# Interface chemistry of an antibody Fv directed at a HEPN domain protein

The chosen site on this HEPN domain-containing protein from Alphaproteobacteria poses a mixed chemical problem. A binder must cover nonpolar side chains while accommodating nearby charges and the exposed backbone of a loop. All structures and binding effects described here are computed, not measured.

Target sequence: MVAVADEYRLSASLLLRNGRPREPRSRAPFRMVAIHAVELYLNAFLLHSGHAAGQVRGLQHNLAARADLACEFGLSLRKRTREHLHAMARSREFLITRYVPSGTSLSEINRLQATLAEVAQKVSAAI

Starting Fv: VH: EVQLVESGGGLVQPKGSLKLSCAASGFTSNVGASNWVRQAPGKGLEWVARIFSKKNEYATYYADSVKDRFTISRDDSQSMLYLQMNNLKTEDTAMYYCVRYSVTRRKGGGPTIDYYWGQGTLVTVSA VL: DIQMTQSTSSLSASLGDRVTISCRASQDISFLLNWYQQKPDGTVKVLIYYISNLQSGVPSRFSGSGSGTDYSLTISNLEQEDIATYFCQQDLNAPPTFGGGTKLEIK

The predicted pose of the binder on its target:
């Protein structure tokens, strides 16, 4: 699971570099791939903690529930990262980035990069 | 043997303060969240507050009904959980329970989670 | 907030009966559903976590089932010590919320 999450994280970096600053829609692929990478890292930690694959799939795209459960099982996340994961879950950003993006409901690029980097590092170190 | 023992309850006038304590023993780690749950006389159970472990910077969460009046804290060196209750109201009258869990990874299945409950300590807020 | 509803507030049964207590969530709560037992003296114990997993020391006559929004606790071969109030609880989203309870009495 971590190996697949790593591939998505590396792809997100490439997509970010190919984005165009004056064309906000050029960043949509980065957002979608980065959010998915975050979900896959949290899935990997939850599986590592002993949860069944069906249980992890049953959380669907709820990043807040994933983060809270992972932290209850000992994953270390900074306050800003936990808050960002909860914000993305509340706004359903995983759906918005696929269908009808709104500027007021999307995460800042730097915030999403920071969250992905931390989740990747903390999950990889804990497994 | 896991044990949680609450103390510090009593009779207090409205706008008064109390500090509840919960002594924990028999737990093998301080990972995970600890909680306060209350039950008003003749009513159901209501979650009050949660505090995460040191790995999560002791992040705290509160029910809307107690936010800004109650403060949850913990002292891992003494295995203590606390609830500081300020500006008490008659609707805060309840039995207050300390709730904590332990996690054991089970081979071939999901994780084992046991929530442990103390016996409760009664808080009565009355003029 | 996720509301948990136990439509039956009180239930009477005879020793040896099979009893089913129902719980409904206002939205899908995945697998994060627990059952608690509160004895008349106020002591609370976890019976079941993650829908159907018995906590260590809980008699095998207790079982849990359900998915999505609909969940049940079943007690087979009812015993005197099972006089208690039973609560369901979700912990998918904060705040964690409890059903209103089902008081079980032996007639």
């Amino acid at each position: 699971m971590v190996a697949v999450a790593d591939e998505y994280r590396l792809s997100a970096s490439l997509l970010l570099r190919n984005g165009r600053p004056r064309e906000p829609r050029s960043r949509a692929p980065f957002r979608m791939v980065a959010i998915h990478a975050v979900e896959l890292y949290l899935n990997a930690f939850l599986l590592h903690s002993g949860h069944a694959a069906g249980q992890v799939r049953g959380l669907q795209h709820n990043l807040a529930a994933r983060a809270d459960l992972a932290c209850e099982f000992g994953l270390s996340l900074r306050k800003r990262t936990r808050e960002h994961l909860h914000a993305m879950a509340r706004s359903r950003e995983f759906l918005i980035t696929r269908y009808v993006p709104s500027g007021t409901s999307l995460s800042e690029i730097n915030r999403l990069q920071a969250t992905l980097a931390e989740v990747a590092q903390k999950v990889s170190a804990a497994i | 043997e896991v044990q949680l023992v609450e103390s510090g309850g009593g009779l207090v006038q409205p706008k008064g303060s109390l500090k509840l304590s919960c002594a924990a023993s028999g737990f093998t780690s301080n990972v995970g969240a600890s909680n306060w749950v209350r039950q008003a006389p003749g009513k159901g159970l209501e979650w009050v507050a949660r505090i995460f472990s040191k790995k999560n910077e002791y992040a705290t969460y509160y029910a809307d009904s107690v936010k800004d009046r109650f403060t949850i804290s913990r002292d891992d060196s003494q295995s203590m959980l606390y609830l500081q209750m300020n500006n008490l109201k008659t609707e805060d009258t309840a039995m207050y329970y300390c709730v904590r869990y332990s996690v054991t990874r089970r081979k071939g299945g999901g994780p084992t989670i046991d929530y442990y409950w103390g016996q409760g300590t009664l808080v009565t807020v009355s003029a | 907030d996720i509301q948990m509803t136990q439509s039956t507030s009180s239930l009477s049964a005879s020793l040896g009966d099979r009893v089913t207590i129902s719980c409904r969530a206002s939205q899908d709560i995945s697998f994060l559903l627990n059952w608690y037992q509160q004895k008349p003296d106020g002591t609370v114990k976890v019976l079941i976590y993650y829908i159907s997993n018995l906590q260590s020391g809980v008699p095998s006559r207790f079982s849990g089932s359900g998915s999505g929004t609909d969940y049940s606790l079943t007690i087979s071969n009812l015993e005197q010590e099972d006089i208690a109030t039973y609560f369901c609880q979700q912990d998918l989203n904060a705040p964690p919320t409890f059903g209103g309870g089902t008081k079980l009495e032996i007639k």

Numbering is sequential along each chain. Antibody residues are marked heavy or light, and unmarked residues belong to the target. In the starting model, CDR-H2 follows the segment from C71 to R82, CDR-H3 surrounds F73, and the light chain covers H51, L59 and L69. Each design is made from and compared with the baseline, the best sequence so far.

## 1. Light F31Y

The light F31Y variant's predicted affinity decreases sharply. The original phenylalanine lies against H51, Q55, L59 and L69. Tyrosine hydrogen-bonds to H51 but cedes L69 to light L32, and light Y50 loses its own bond to H51. The added hydroxyl may disrupt a patch better suited to a nonpolar ring.

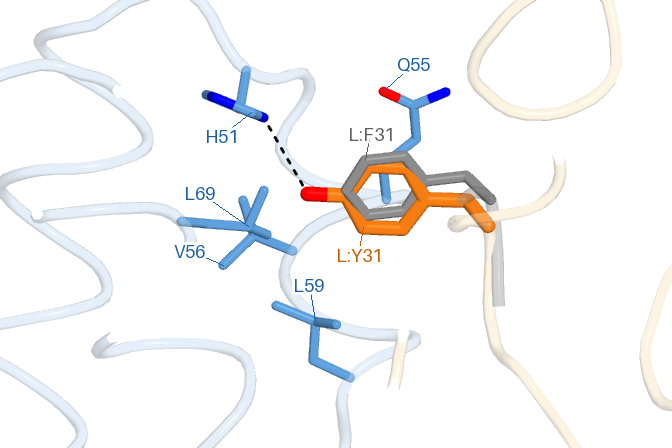
Light F31Y beside H51, Q55, L59 and L69, with the old side chain gray, the new one orange and target residues blue. Each close-up shows one of several predicted models, with close polar atoms joined by dashes; the text follows the consensus of the predictions, so the two can differ.

## 2. Heavy K55Q

Computed affinity following heavy K55Q is essentially unchanged, and the baseline stays. Glutamine preserves this CDR-H2 position's hydrogen bonds and packing with G74 and S76, suggesting that the charge is dispensable. Elsewhere, heavy Y61 gains contact with H86, and the salt bridge from heavy R50 to E72 disappears.

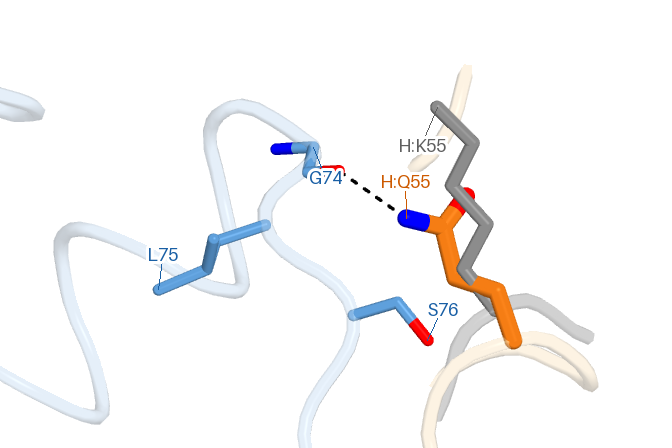
Heavy K55Q beside G74, L75 and S76.

## 3. Heavy R50L

Following heavy R50L, the modelled complex is far less stable, with no reliable binding geometry. Leucine cannot reproduce the CDR-H2 arginine's salt bridge to E72. However, design 2 loses that bridge without penalty, so its absence alone does not explain the result.

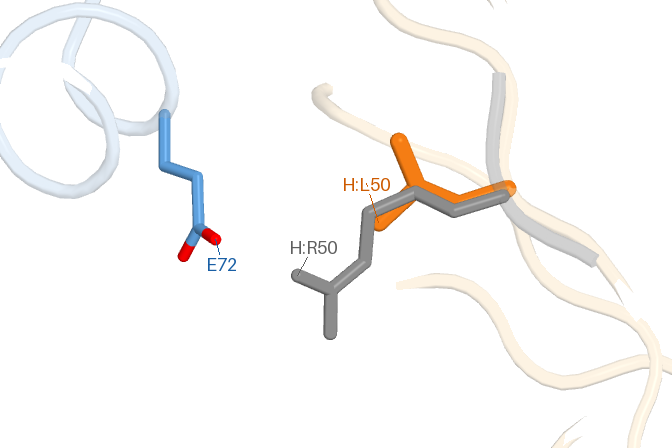
Heavy R50L near E72, with the variant superimposed on the baseline pose.

## 4. Light Y50K

The light Y50K variant's expected affinity falls steeply, and its placement is uncertain. The CDR-L2 tyrosine both rests against H51 and hydrogen-bonds to it. A flexible, charged lysine probably substitutes poorly for that rigid ring and hydroxyl.

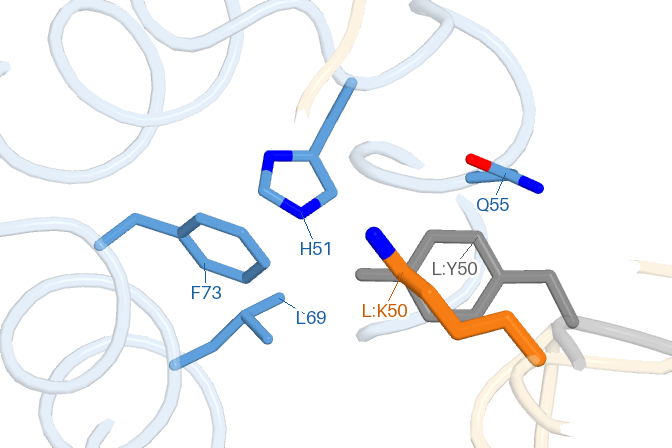
Light Y50K with H51, Q55, L69 and F73.

## 5. Heavy R105P

Predicted affinity following heavy R105P turns out higher, and this design becomes the baseline. Arginine contacts H48 and hydrogen-bonds to its backbone, whereas proline sits against S49. Proline restricts backbone motion, so a better-organized CDR-H3 may outweigh the lost bond.

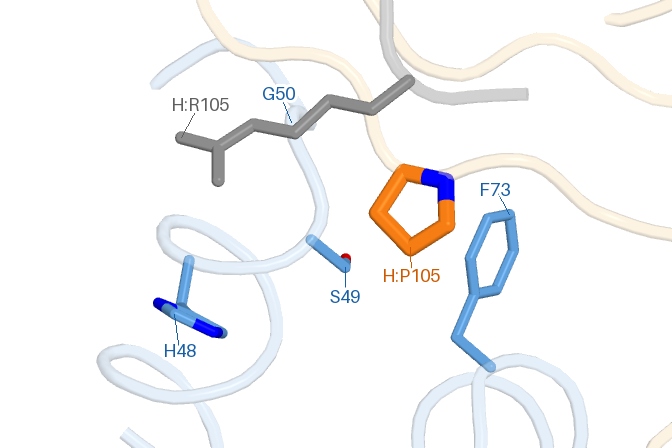
Heavy R105P with H48, S49, G50 and F73.

## 6. Heavy R50K/Y101W and light F31Y

Following heavy R50K/Y101W and light F31Y, the computed complex is much less stable. Lysine retains the E72 salt bridge. Tryptophan covers E72 and F73 but lacks the tyrosine's hydrogen bond to E72, and heavy F52 loses contact with D68 and R82. Light Y31 again leaves L69 and, being unfavorable alone, plausibly contributes.

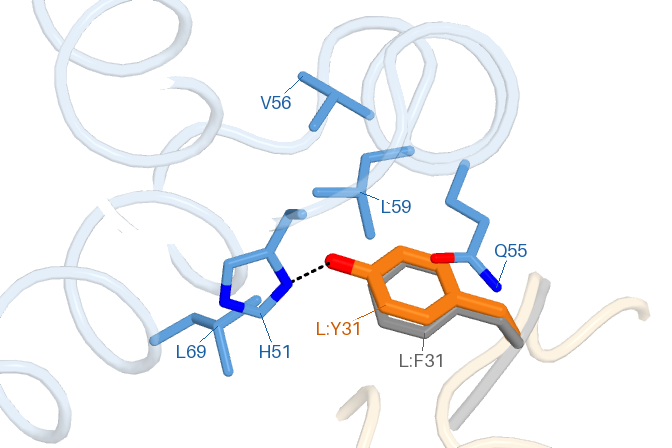
Light F31Y among H51, Q55, V56, L59 and L69.

## 7. Heavy G110T/P111Q and light Y50F

With heavy G110T/P111Q and light Y50F, predicted affinity decreases greatly, and no dependable pose emerges. In the baseline, heavy G110 grazes G50 and heavy P111 lies against H51 and F73. Replacing both may reshape CDR-H3, while light Y50F removes a hydroxyl that bonds to H51. These effects cannot be separated.

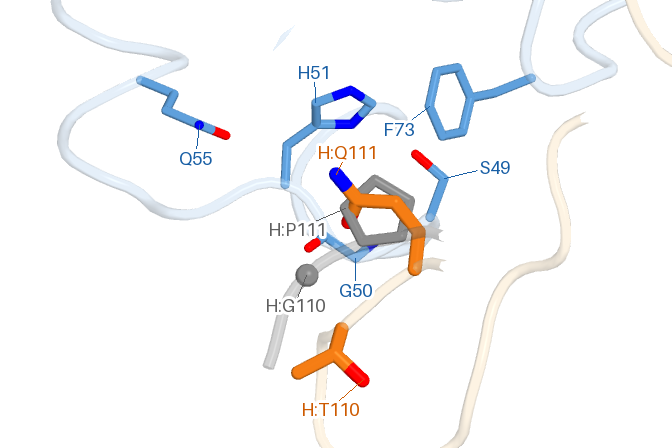
Heavy G110T/P111Q near S49, G50, H51 and F73.

## 8. Heavy N56R and light L92I

Modelled affinity following heavy N56R and light L92I is far lower, with the docking unresolved. Heavy N56 fits against C71 and R82 while hydrogen-bonding to the L75 backbone. Arginine may be too long there and could repel R82. Light L92 makes only marginal contacts, although its mutation may also matter.

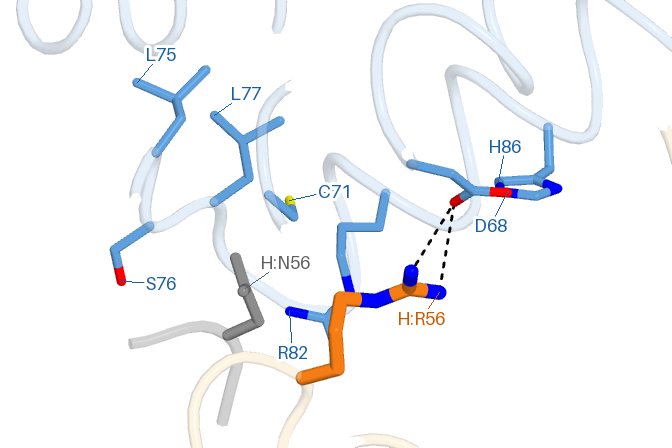
Heavy N56R with C71, L75, L77 and R82.

## 9. Heavy P105N/K107H and light F31Y

Following heavy P105N/K107H and light F31Y, the complex is predicted to be much less stable. Asparagine only brushes S49, where proline sits firmly, and histidine loses the lysine's faint contact with H48. Light Y31 again gains a bond to H51 and gives up L69. Losing the favorable proline probably compounds the tyrosine's cost.

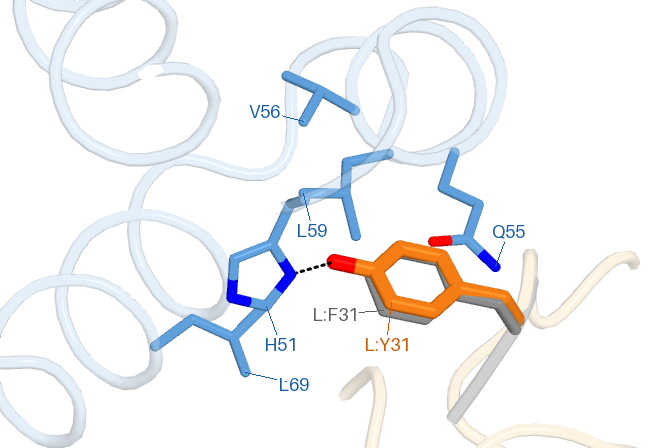
Light F31Y with H51, Q55, L59 and L69.

## 10. Heavy F52Y and light S30D/Y50F

With heavy F52Y and light S30D/Y50F, computed affinity drops sharply and the Fv shifts. Heavy Y52 keeps D68 and E72 but loses C71 and R82. Light D30 bonds to the backbone of R57 instead of G58, and light F50 moves from H51 to G50 and F73. New hydrogen bonds to E72 apparently fail to compensate, as heavy K55 also loses its bonds to G74 and S76.

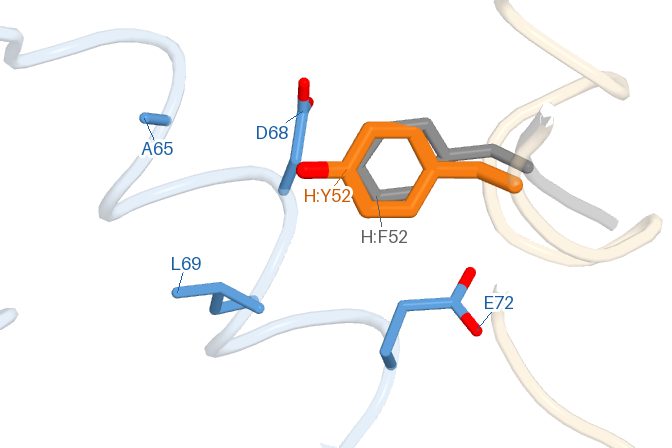
Heavy F52Y near A65, D68, L69 and E72, with the baseline Fv superimposed on the new pose.

## 11. Heavy Y101L/V103A

Expected affinity following heavy Y101L/V103A is higher, and both mutations join the baseline. Leucine still lies against E72, without the tyrosine's hydrogen bond, and alanine keeps the contact with F73. E72 now bonds to the heavy A33 backbone, losing both its heavy R50 salt bridge and its unfavorable proximity to light D91. Heavy K55 gains a backbone bond to L77, and heavy P105 reaches F73. Together, the smaller side chains may allow closer seating.

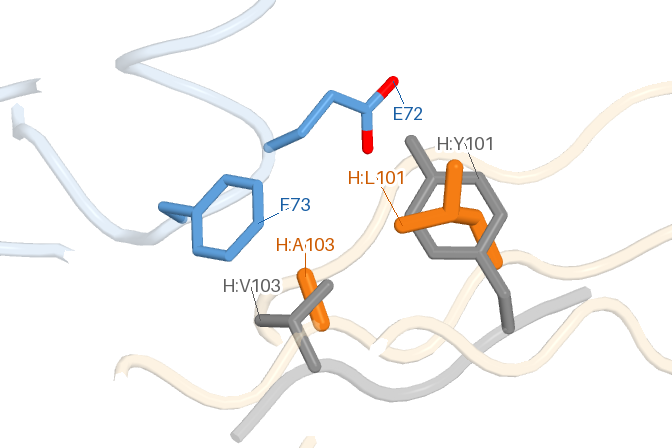
Heavy Y101L/V103A beside E72 and F73.

## 12. Heavy T104K and light S30A

Following heavy T104K and light S30A, the modelled complex is about equally stable, and neither mutation is retained. Heavy position 104 only skims F73 with either side chain. Alanine removes the hydrogen bond from light S30 to the G58 backbone, suggesting that this bond contributes little.

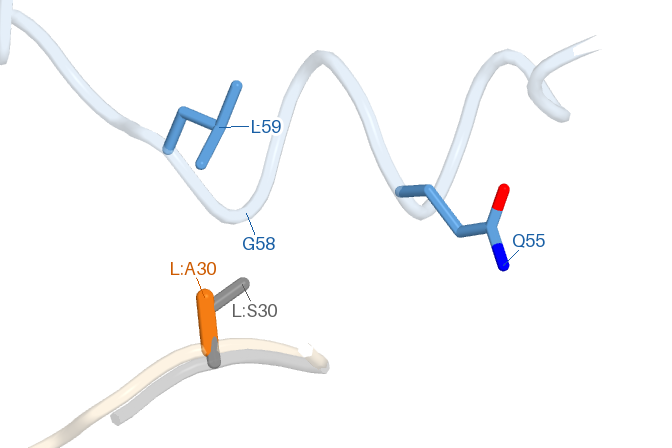
Light S30A beside Q55, G58 and L59.

## 13. Heavy R106G and light N53K/A94Y

With heavy R106G and light N53K/A94Y, predicted affinity increases, and all three enter the baseline. In CDR-L3, light A94 has no persistent contact, whereas tyrosine hydrogen-bonds to D68 and lies against D68 and H86. Heavy G106 preserves the backbone bond to S49, and light position 53 remains unengaged. The tyrosine offers the most visible explanation, but its effect is not isolated.

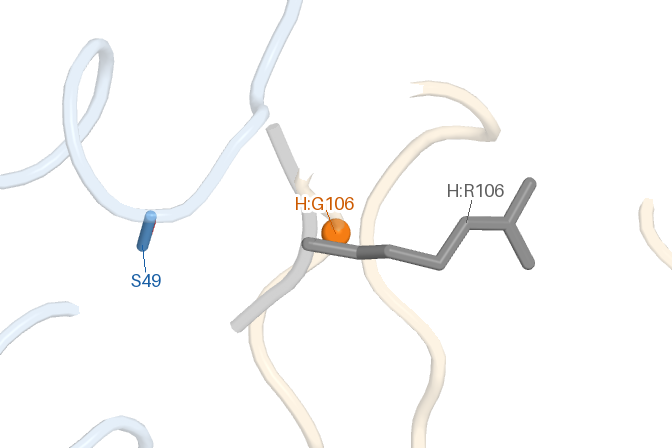
Heavy R106G beside S49.

## 14. Heavy P111Q and light S30Y/F31T

Computed affinity following heavy P111Q and light S30Y/F31T turns out far lower, without a trustworthy pose. The mutations remove the proline covering G50, H51 and F73, the serine bonded to G58, and the phenylalanine reaching L59 and L69. Polar replacements for the two nonpolar rings probably leave this surface poorly covered.

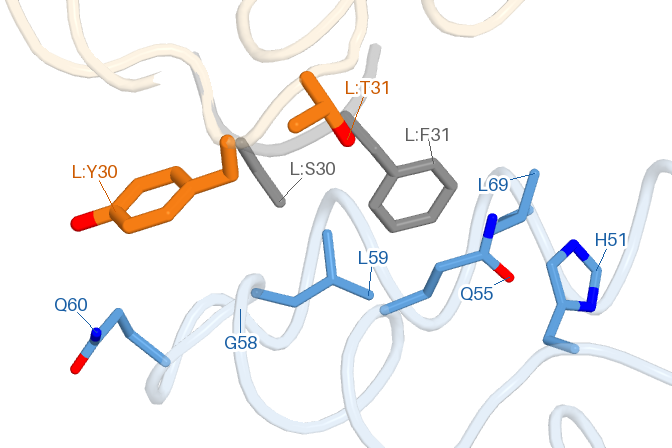
Light S30Y/F31T near H51, G58, L59 and L69, with the variant superimposed on the baseline pose.

## 15. Heavy F52I/N56F/A103L

Following heavy F52I/N56F/A103L, the predicted complex is far less stable and its geometry uncertain. Isoleucine removes the ring lying against D68, C71 and R82. Phenylalanine cannot supply the asparagine's hydrogen bonds to the L75 and L77 backbone, and leucine may crowd F73. Any of these could contribute.

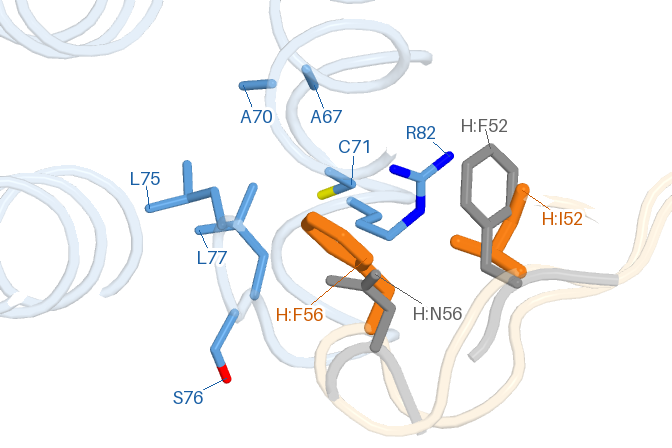
Heavy F52I/N56F near C71, L75, L77 and R82, with the variant superimposed on the baseline pose.

## 16. Heavy E57D and light N93G/Y94N

With heavy E57D and light N93G/Y94N, expected affinity decreases. Aspartate preserves the glutamate's contacts with R78 and K79. Glycine loses the side-chain hydrogen bond to N62, while light N94 loses D68 and scarcely reaches H86. The cost therefore seems to lie in CDR-L3, despite new light-chain contacts elsewhere.

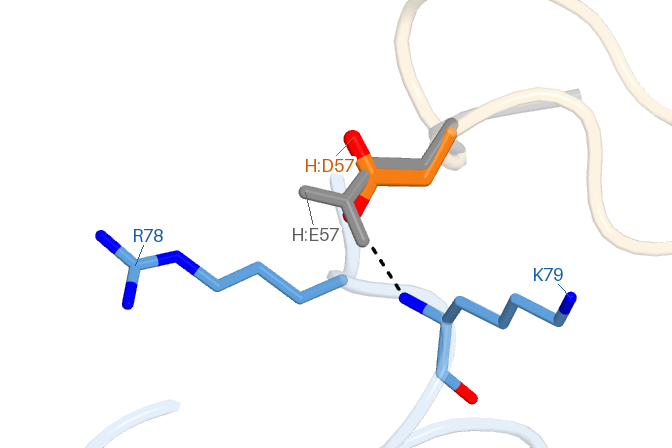
Heavy E57D beside R78 and K79.

## 17. Heavy P111F and light L92S

Modelled affinity following heavy P111F and light L92S is much lower. Phenylalanine keeps F73 but loses the proline's contacts with G50 and H51, and heavy P105 and heavy G106 both release S49. The larger ring may displace CDR-H3, outweighing a new bond from the light S92 backbone to N62.

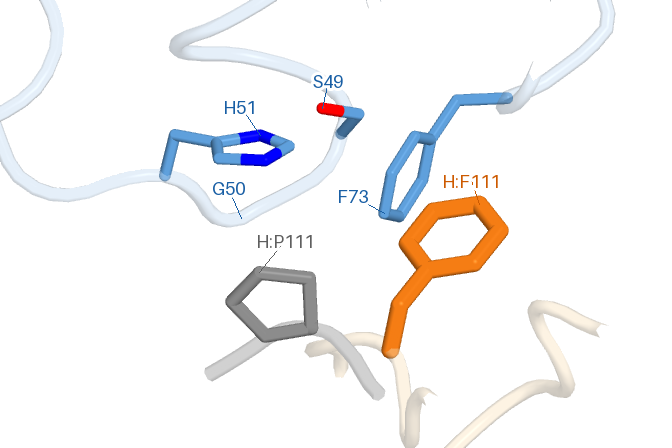
Heavy P111F with S49, G50, H51 and F73.

## Final design and site preferences

Design 13 is the best overall and is predicted to bind far better than the starting Fv. It carries heavy Y101L/V103A/R105P/R106G and light N53K/A94Y.

Final Fv: VH: EVQLVESGGGLVQPKGSLKLSCAASGFTSNVGASNWVRQAPGKGLEWVARIFSKKNEYATYYADSVKDRFTISRDDSQSMLYLQMNNLKTEDTAMYYCVRLSATPGKGGGPTIDYYWGQGTLVTVSA VL: DIQMTQSTSSLSASLGDRVTISCRASQDISFLLNWYQQKPDGTVKVLIYYISKLQSGVPSRFSGSGSGTDYSLTISNLEQEDIATYFCQQDLNYPPTFGGGTKLEIK

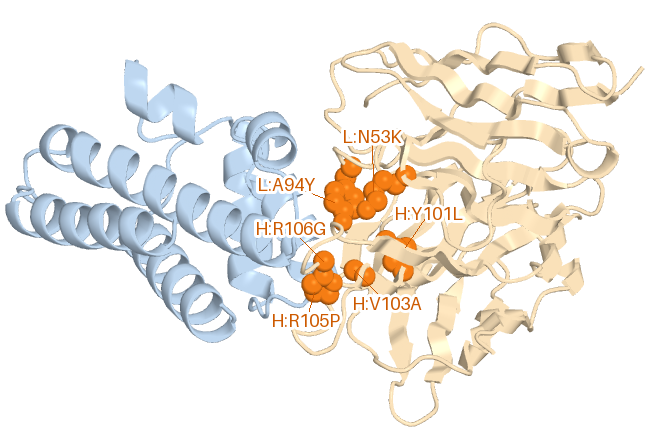
The final complex, with the target pale blue, the Fv pale orange and side chains that differ from the start as orange spheres.

The predictions favor compact, nonpolar CDR-H3 residues around E72, F73 and S49 to H51: leucine at heavy 101, alanine at heavy 103, and prolines at heavy 105 and 111. In CDR-H2, they favor keeping heavy F52 against C71 and R82, and the small amide of heavy N56 against the target backbone. On the light chain, they favor phenylalanine at 31 over L59 and L69, tyrosine at 50 for H51, and probably tyrosine at 94 for D68 and H86.

Heavy 55, heavy 104 and light 30 appear to tolerate some change. The models disfavor a hydroxyl at light 31, lysine at light 50 and leucine at heavy 50. Replacing heavy F52, heavy N56 or heavy P111 also looks costly, although that evidence comes only from combined mutations. Overall, predicted binding seems to depend more on close fit than on retaining every hydrogen bond or salt bridge.